Biochemist: An arginine on one strand of our target, a DUF3168 domain-containing protein from Corynebacterium, offers a binder both a positive charge and a long side chain to lean against.

The target sequence is: MTNQPHHQRIDPALVVREGLIRAGTGHSVQLGRDATYTGEEVVTVVDITNAAPIGGQPGQRWAFRVEVSLVTTGPDYDAAAEGAWAVADAMLSLSVVDGVRVSSVICDSEPVRLSPHTPTGAEALVSRYSAIMRREGIA

The starting minibinder, 86 residues long, is: DSLYRRYLSLFQREQERAERRGDREGAANAIYVIVLLKQFHAATQEGDRERARSHFNELERFADNSPPDSPLAAVLREFFAAEARQ

Predicted starting complex, target first:
Amino acid sequence: MTNQPHHQRIDPALVVREGLIRAGTGHSVQLGRDATYTGEEVVTVVDITNAAPIGGQPGQRWAFRVEVSLVTTGPDYDAAAEGAWAVADAMLSLSVVDGVRVSSVICDSEPVRLSPHTPTGAEALVSRYSAIMRREGIA
Amino acid sequence: DSLYRRYLSLFQREQERAERRGDREGAANAIYVIVLLKQFHAATQEGDRERARSHFNELERFADNSPPDSPLAAVLREFFAAEARQ
Repeated sequence: MTNQPHHQRIDPALVVREGLIRAGTGHSVQLGRDATYTGEEVVTVVDITNAAPIGGQPGQRWAFRVEVSLVTTGPDYDAAAEGAWAVADAMLSLSVVDGVRVSSVICDSEPVRLSPHTPTGAEALVSRYSAIMRREGIA
Repeated sequence: DSLYRRYLSLFQREQERAERRGDREGAANAIYVIVLLKQFHAATQEGDRERARSHFNELERFADNSPPDSPLAAVLREFFAAEARQ
């Protein structure tokens, strides 16, 4: 029987979202788009495609390798691309978010414009990253 | 749930194929579809019909604007047909 110790599960999607918001990318960062989204605003959606533990022995901090996809949409290519590169820069600069250390961030794919292009009124770019996340704790 | 998991797997295979051949645009398209499918599924599970419809409509527009021979769009159209039967 194990007490629930001071460690909390890492929610990688929330960590990325909060980290990108705090970096001040200049546009909305969400886990899913609002039903009222019109395509006039630049929005980035965070998706975690994989999160696998890479921790070691019991009593060591748990670390996770996460794969992150960022989908940025906007009213035209220039706006969407500007937003996509802003979150790309912010993603590479993530450090500590709410007690979770984000490290070893690698850009697996720089922003790529969708092909086919999205329907009238919206453009989208997709980028991908891998990173290590670990709960910062008492040594 | 089995319909969602089946088509999520099929779109993930399309992403993997594109990545293996260095097709950045194909991989990006597959990821976009995967993200929309996840949002559609989540909205459906939450009972948020307006959000679910919005994501589904976006998937339909993506398929409609894809080349006629797009394998990704073909899988999407199968998904639409299967979803309509439920």

How do they fit together?

Structural biologist: All the structures and outcomes here are computed predictions, untested by experiment. That arginine, R128, pairs with E19 on binder helix 1. Helix 2 lies across the target's strands, and helix 3 reaches its loops.

Biochemist: The first round is N65A, on binder helix 3, where the asparagine grazes target P116, H117 and P119. Does it hurt or help binding?

Structural biologist: Neither, by prediction, so the starting design remains our reference, the best so far. A65 settles against target P116, apparently too small a gain to matter.

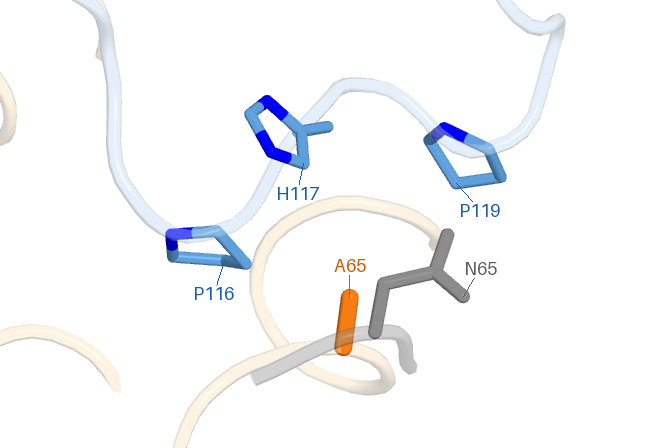
Binder edit N65A beside target P116, H117 and P119, with the old side chain gray, the new one orange and target residues blue. Dashes in these pictures mark polar contacts in a single prediction; the description keeps to bonds found in a majority of the models.

Biochemist: Next come E25V and R51N. On helix 2, E25 skims target V112, R113 and S115; on helix 3, R51 rests on target A35. Would you expect these to destabilise the complex?

Structural biologist: No, it is likely stabilised, and this becomes the reference. V25 sits against target S115, while N51 contacts target D34 and A35 and hydrogen-bonds to the A35 backbone. A short amide may suit that loop, though either edit could be responsible.

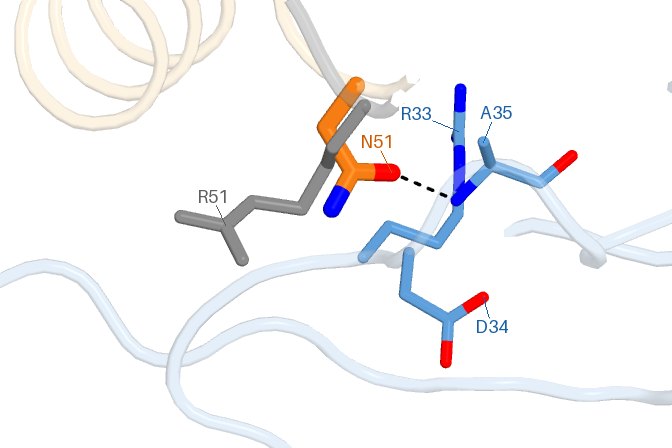
Binder edit R51N with target R33, D34 and A35.

Biochemist: How would R24W and E50T change engagement? R24, on helix 2, now leans on target V112, and E50, on helix 3, on target A35.

Structural biologist: They weaken predicted engagement, so neither stays. Both replacements hardly reach those partners, and binder N51 loses target D34. The lost packing may outweigh a new hydrogen bond from binder K38 to the target's I48 backbone.

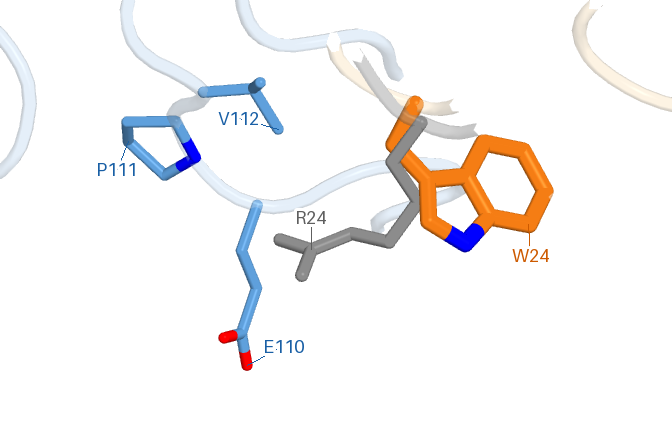
Binder edit R24W with target E110, P111 and V112.

Biochemist: Take I31L and Q39D, both on helix 2. I31 lies against target V126 and R128; Q39 touches target G32 and hydrogen-bonds to the R33 backbone. Help or harm?

Structural biologist: They hurt predicted binding, and the reference stands. L31 keeps the same partners, but D39 scarcely reaches the loop, and binder N51 and S54 lose packing there. That suggests aspartate is too short, without clearing the leucine.

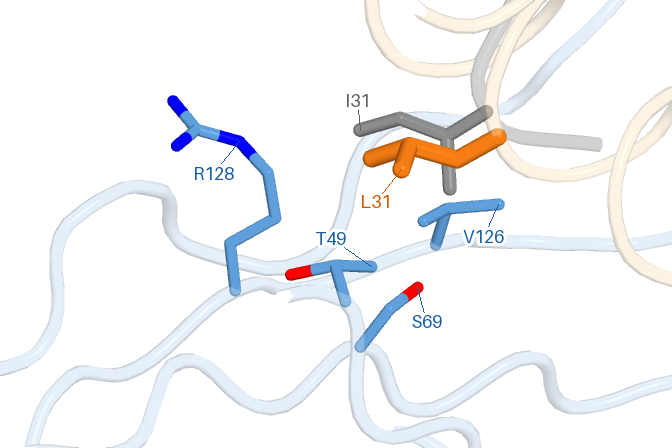
Binder edit I31L with target T49, S69, V126 and R128.

Biochemist: Would Q39I with F62S destabilise the complex? Q39 has those same loop contacts, and F62, on helix 3, has no steady partner in this reference.

Structural biologist: No, the complex is likely stabilised, and both edits carry forward. I39 keeps target G32 without the hydrogen bond, and S62 brushes target P119. Binder N51 and H55 gain hydrogen bonds to target R33, so the benefit may be indirect, and I can't assign it to one edit.

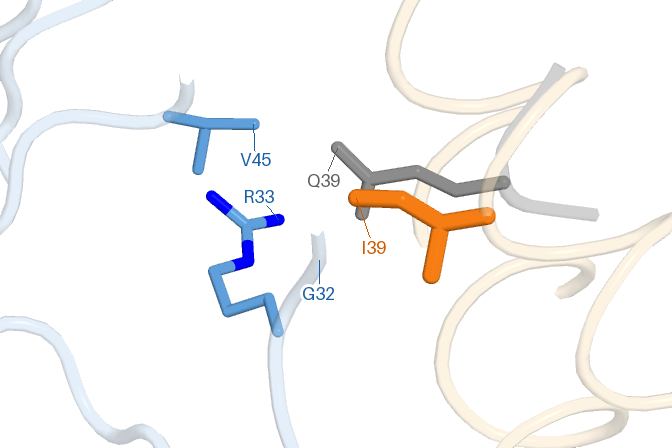
Binder edit Q39I with target G32, R33 and V45.

Biochemist: What do E50L and N51T do to engagement? Both old residues touch target A35; N51 also contacts target D34 and bonds to the R33 and A35 backbones.

Structural biologist: Modelled engagement is about unchanged, so the reference holds. L50 only skims A35, while T51 keeps the D34 contact and the A35 bond but loses the bond to R33. Another small polar residue seems tolerable here.

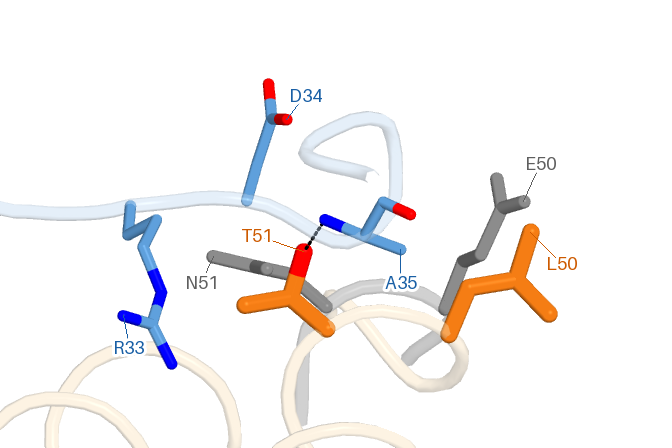
Binder edits N51T and E50L with target R33, D34 and A35.

Biochemist: Now V35Y and E58T. V35, on helix 2, sits against target V45 and D47; E58, on helix 3, just grazes target R33, P119 and T120. Do they help or hurt?

Structural biologist: They hurt predicted binding severely and are dropped. The binder can't be placed reliably, so there are no new contacts to read. My guess is that tyrosine is too bulky for the valine's space against the strands.

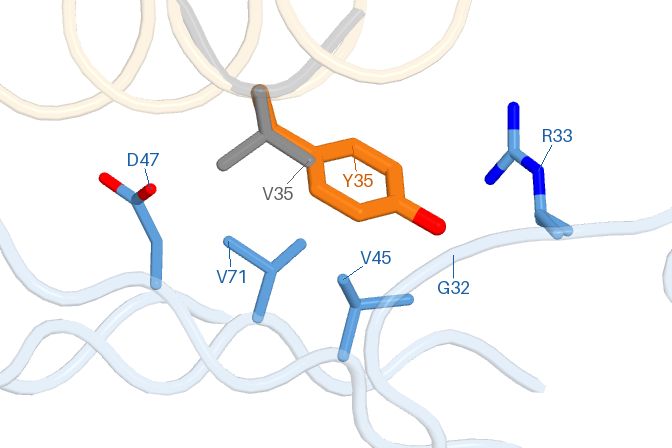
Binder edit V35Y, laid onto the earlier design's pose, with target G32, R33, V45, D47 and V71.

Biochemist: E19D comes alone, shortening the helix 1 residue that forms a salt bridge with target R128. Is that destabilising?

Structural biologist: No, it likely stabilises the complex, giving a new reference. D19 keeps the bridge, although binder R61 slips off target P119. A shorter acid may give up less freedom on pairing, but the contacts alone don't explain the gain.

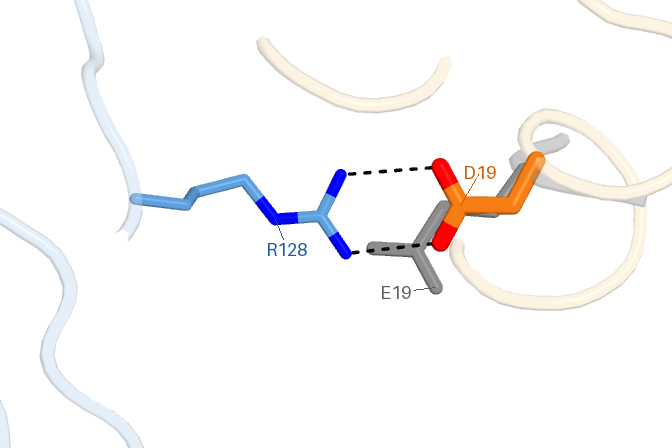
Binder edit E19D with target R128.

Biochemist: How would Y32W and R61P alter engagement? Y32, on helix 2, rests on target V71 and L114; R61, on helix 3, now lacks a steady contact.

Structural biologist: They greatly weaken it in the prediction, so both are discarded. Yet W32 keeps those partners and adds target T73 and A124, and P61 meets target P119. Proline lacks the backbone hydrogen a helix needs and may distort helix 3, but this round can't separate the two edits.

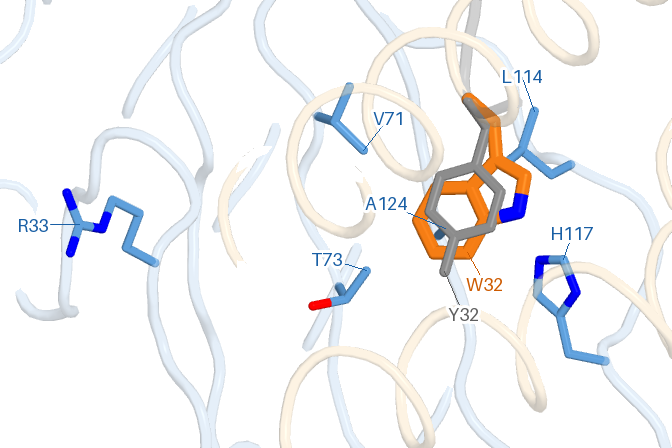
Binder edit Y32W with target R33, V71, T73, L114, H117 and A124.

Biochemist: Do Q15E and P71S hurt or help? Q15, on helix 1, lightly touches target R128, and P71, on helix 4, has no consistent target contact.

Structural biologist: Predicted binding suffers badly, and the reference stays. No dependable arrangement of the complex emerges, and such marginal original contacts don't explain why.

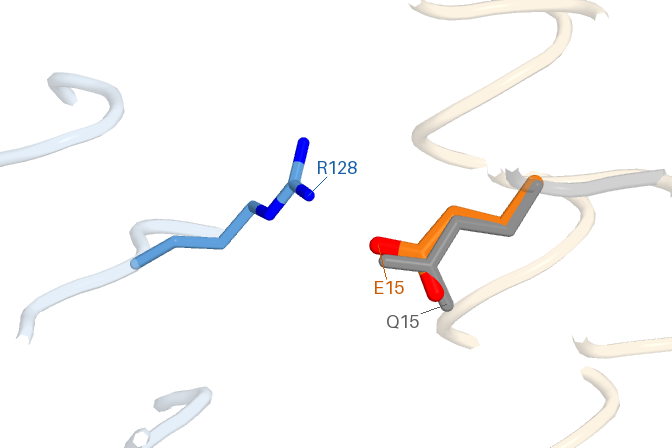
Binder edit Q15E, laid onto the earlier design's pose, with target R128.

Biochemist: Would you expect V35A and N65G to destabilise the complex? V35 contacts target V45 and D47, and N65 now lies against target T118.

Structural biologist: Yes, likely by a lot, so neither is kept. A35 on the binder only brushes target V71, and G65 hardly reaches target P116. Binder H55 loses its bond to target R33, though other contacts form. Alanine probably leaves a gap, and glycine may loosen helix 3.

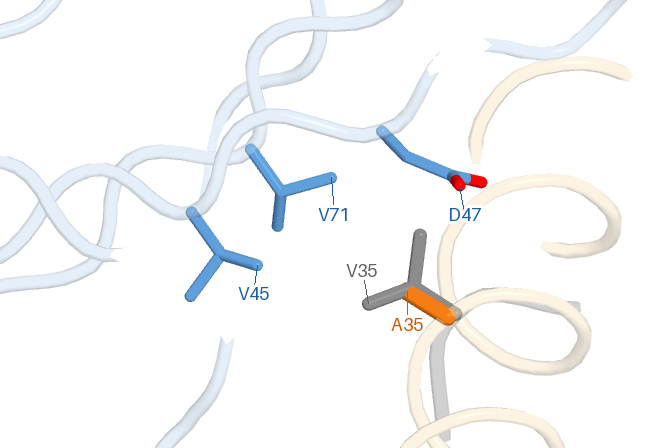
Binder edit V35A with target V45, D47 and V71.

Biochemist: Then D19N and E50Y, where D19 bridges to target R128 and E50 touches target A35. What happens to engagement?

Structural biologist: It is predicted to weaken sharply, leaving the reference in place. Y50 still touches A35, but N19 makes only a hydrogen bond to R128. Losing the charge pair is a plausible cause, although contacts around target R33 also rearrange and the tyrosine may contribute.

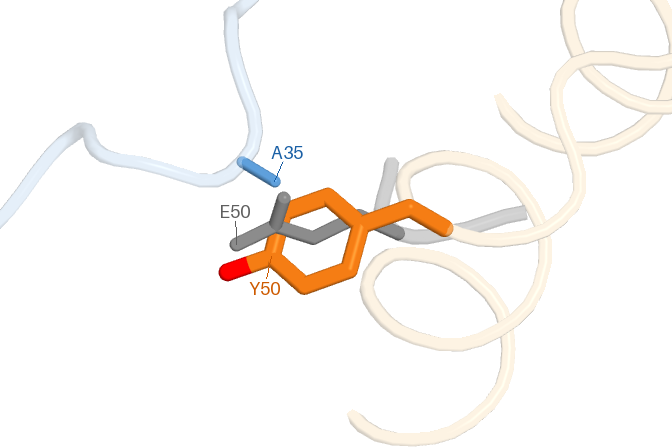
Binder edit E50Y with target A35.

Biochemist: I39Q and S62F restore two starting residues. I39 rests on target G32, while S62 has no steady partner. Does that help or hurt?

Structural biologist: Neither, as modelled, so the reference keeps I39 and S62. Q39 regains its backbone bond to target R33 as binder N51 and H55 lose their bonds to that residue, and F62 skims target P116. These trades may cancel, and the pair's earlier advantage seems to depend on context.

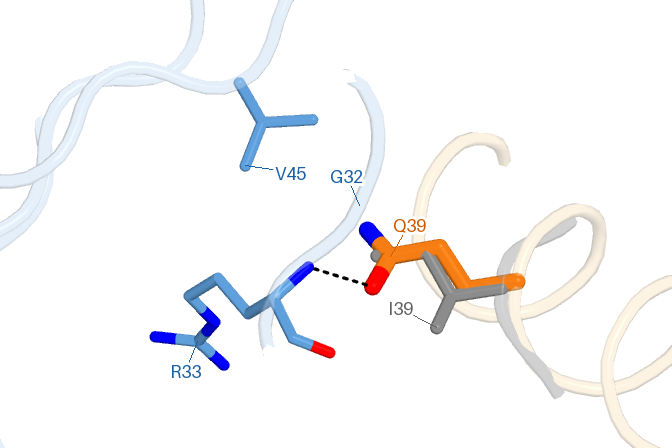
Binder edit I39Q with target G32, R33 and V45.

Biochemist: Would N51K and H55R, on helix 3, be destabilising? N51 bonds to the target's R33 and A35 backbones and touches D34; H55 lies against target R33 and hydrogen-bonds to it.

Structural biologist: Yes, the complex is likely much less stable, and both are dropped. K51 keeps only the R33 backbone bond, R55 just grazes target A35, T36 and Y37, and binder E50 and S54 lose A35. Long, positive side chains probably fit poorly beside the target's own arginine.

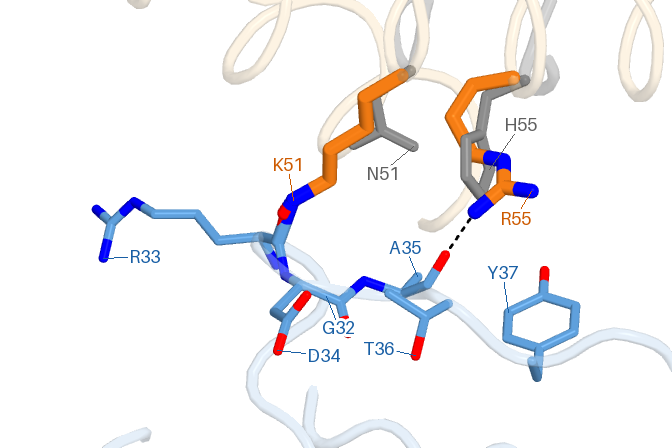
Binder edits N51K and H55R with target G32, R33, D34, A35, T36 and Y37.

Biochemist: How does Y32W alone change engagement, replacing the tyrosine that lies on target V71 and L114?

Structural biologist: It weakens computed engagement, so Y32 stays. Tryptophan again adds target T73 and A124, and binder R24 gains a hydrogen bond to target S109, so the contacts don't explain the loss. Perhaps the larger ring fits awkwardly. The steeper fall alongside R61P suggests that proline adds its own cost.

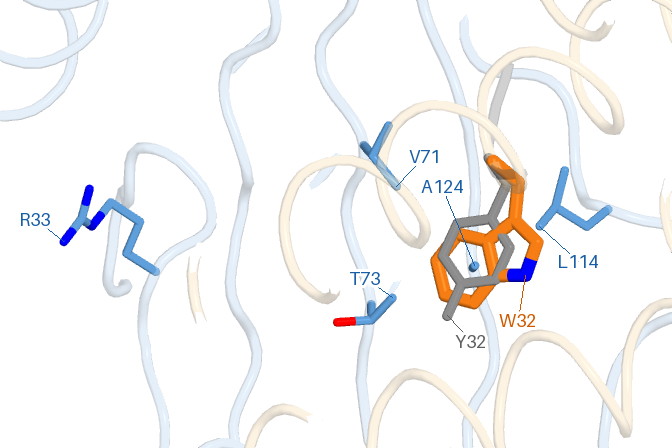
Binder edit Y32W with target R33, V71, T73, L114 and A124.

Biochemist: Consider S62F with N65A. S62 has no regular contact, and N65 leans on target T118. Do they hurt or help?

Structural biologist: They help predicted binding and enter the reference. F62 and A65 both settle against target P116, plausibly giving its ring a shared nonpolar surface. Each edit also appears in a neutral round, and the first round has both residues present, so the benefit seems to depend on the surrounding design.

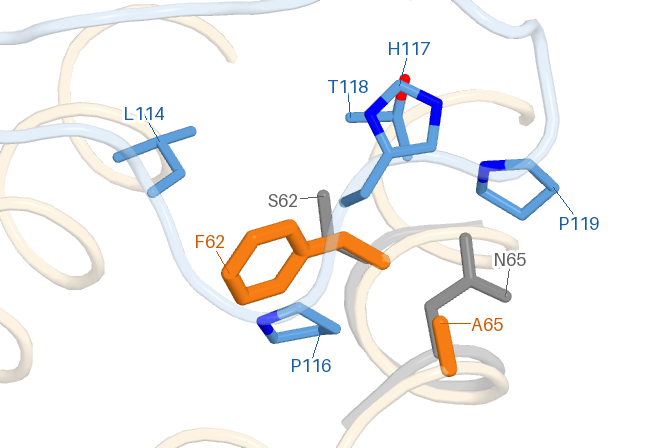
Binder edits N65A and S62F with target L114, P116, H117, T118 and P119.

Biochemist: Which design is best overall?

Structural biologist: That last one, with a confidently modelled interface and a far better predicted standing than the start. It carries E19D, E25V, Q39I, R51N and N65A, with position 62 back to phenylalanine.

Its sequence is: DSLYRRYLSLFQREQERADRRGDRVGAANAIYVIVLLKIFHAATQEGDRENARSHFNELERFADASPPDSPLAAVLREFFAAEARQ

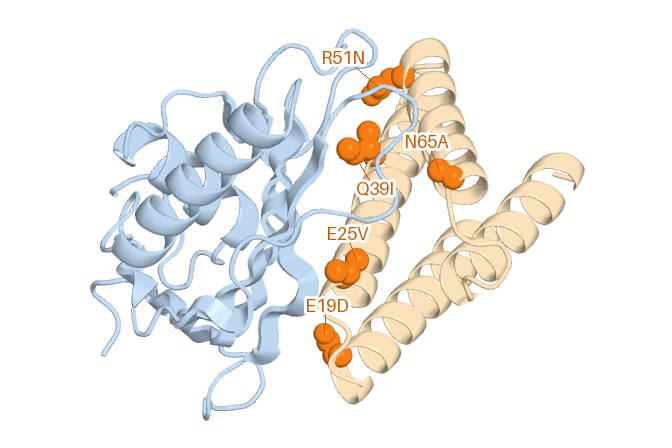
The whole final complex, with the target pale blue, the binder pale orange and side chains that differ from the start as orange spheres.

Biochemist: So what does this target want from a binder?

Structural biologist: The predictions favor a closely fitted, largely nonpolar face on helix 2, with A28, I31, Y32 and V35 covering target V45, V71, V112, L114 and V126. Beside them, binder K38 pairs with target D47 and binder N29 bonds to the target's S115 backbone, though no edit probes A28, N29 or K38.

Around that core, they favor a short acid at binder position 19 for target R128, and a small polar residue at 51 with histidine at 55 for the target's R33 to A35 loop. Valine fits at 25, isoleucine or glutamine serves at 39, and phenylalanine at 62 with alanine at 65 suits target P116.

They disfavor tryptophan at 32, despite its extra contacts. On the less certain evidence of paired edits, also avoid a much larger or smaller residue at 35, losing the charge at 19, aspartate at 39, long positive side chains at 51 and 55, and proline or glycine within helix 3.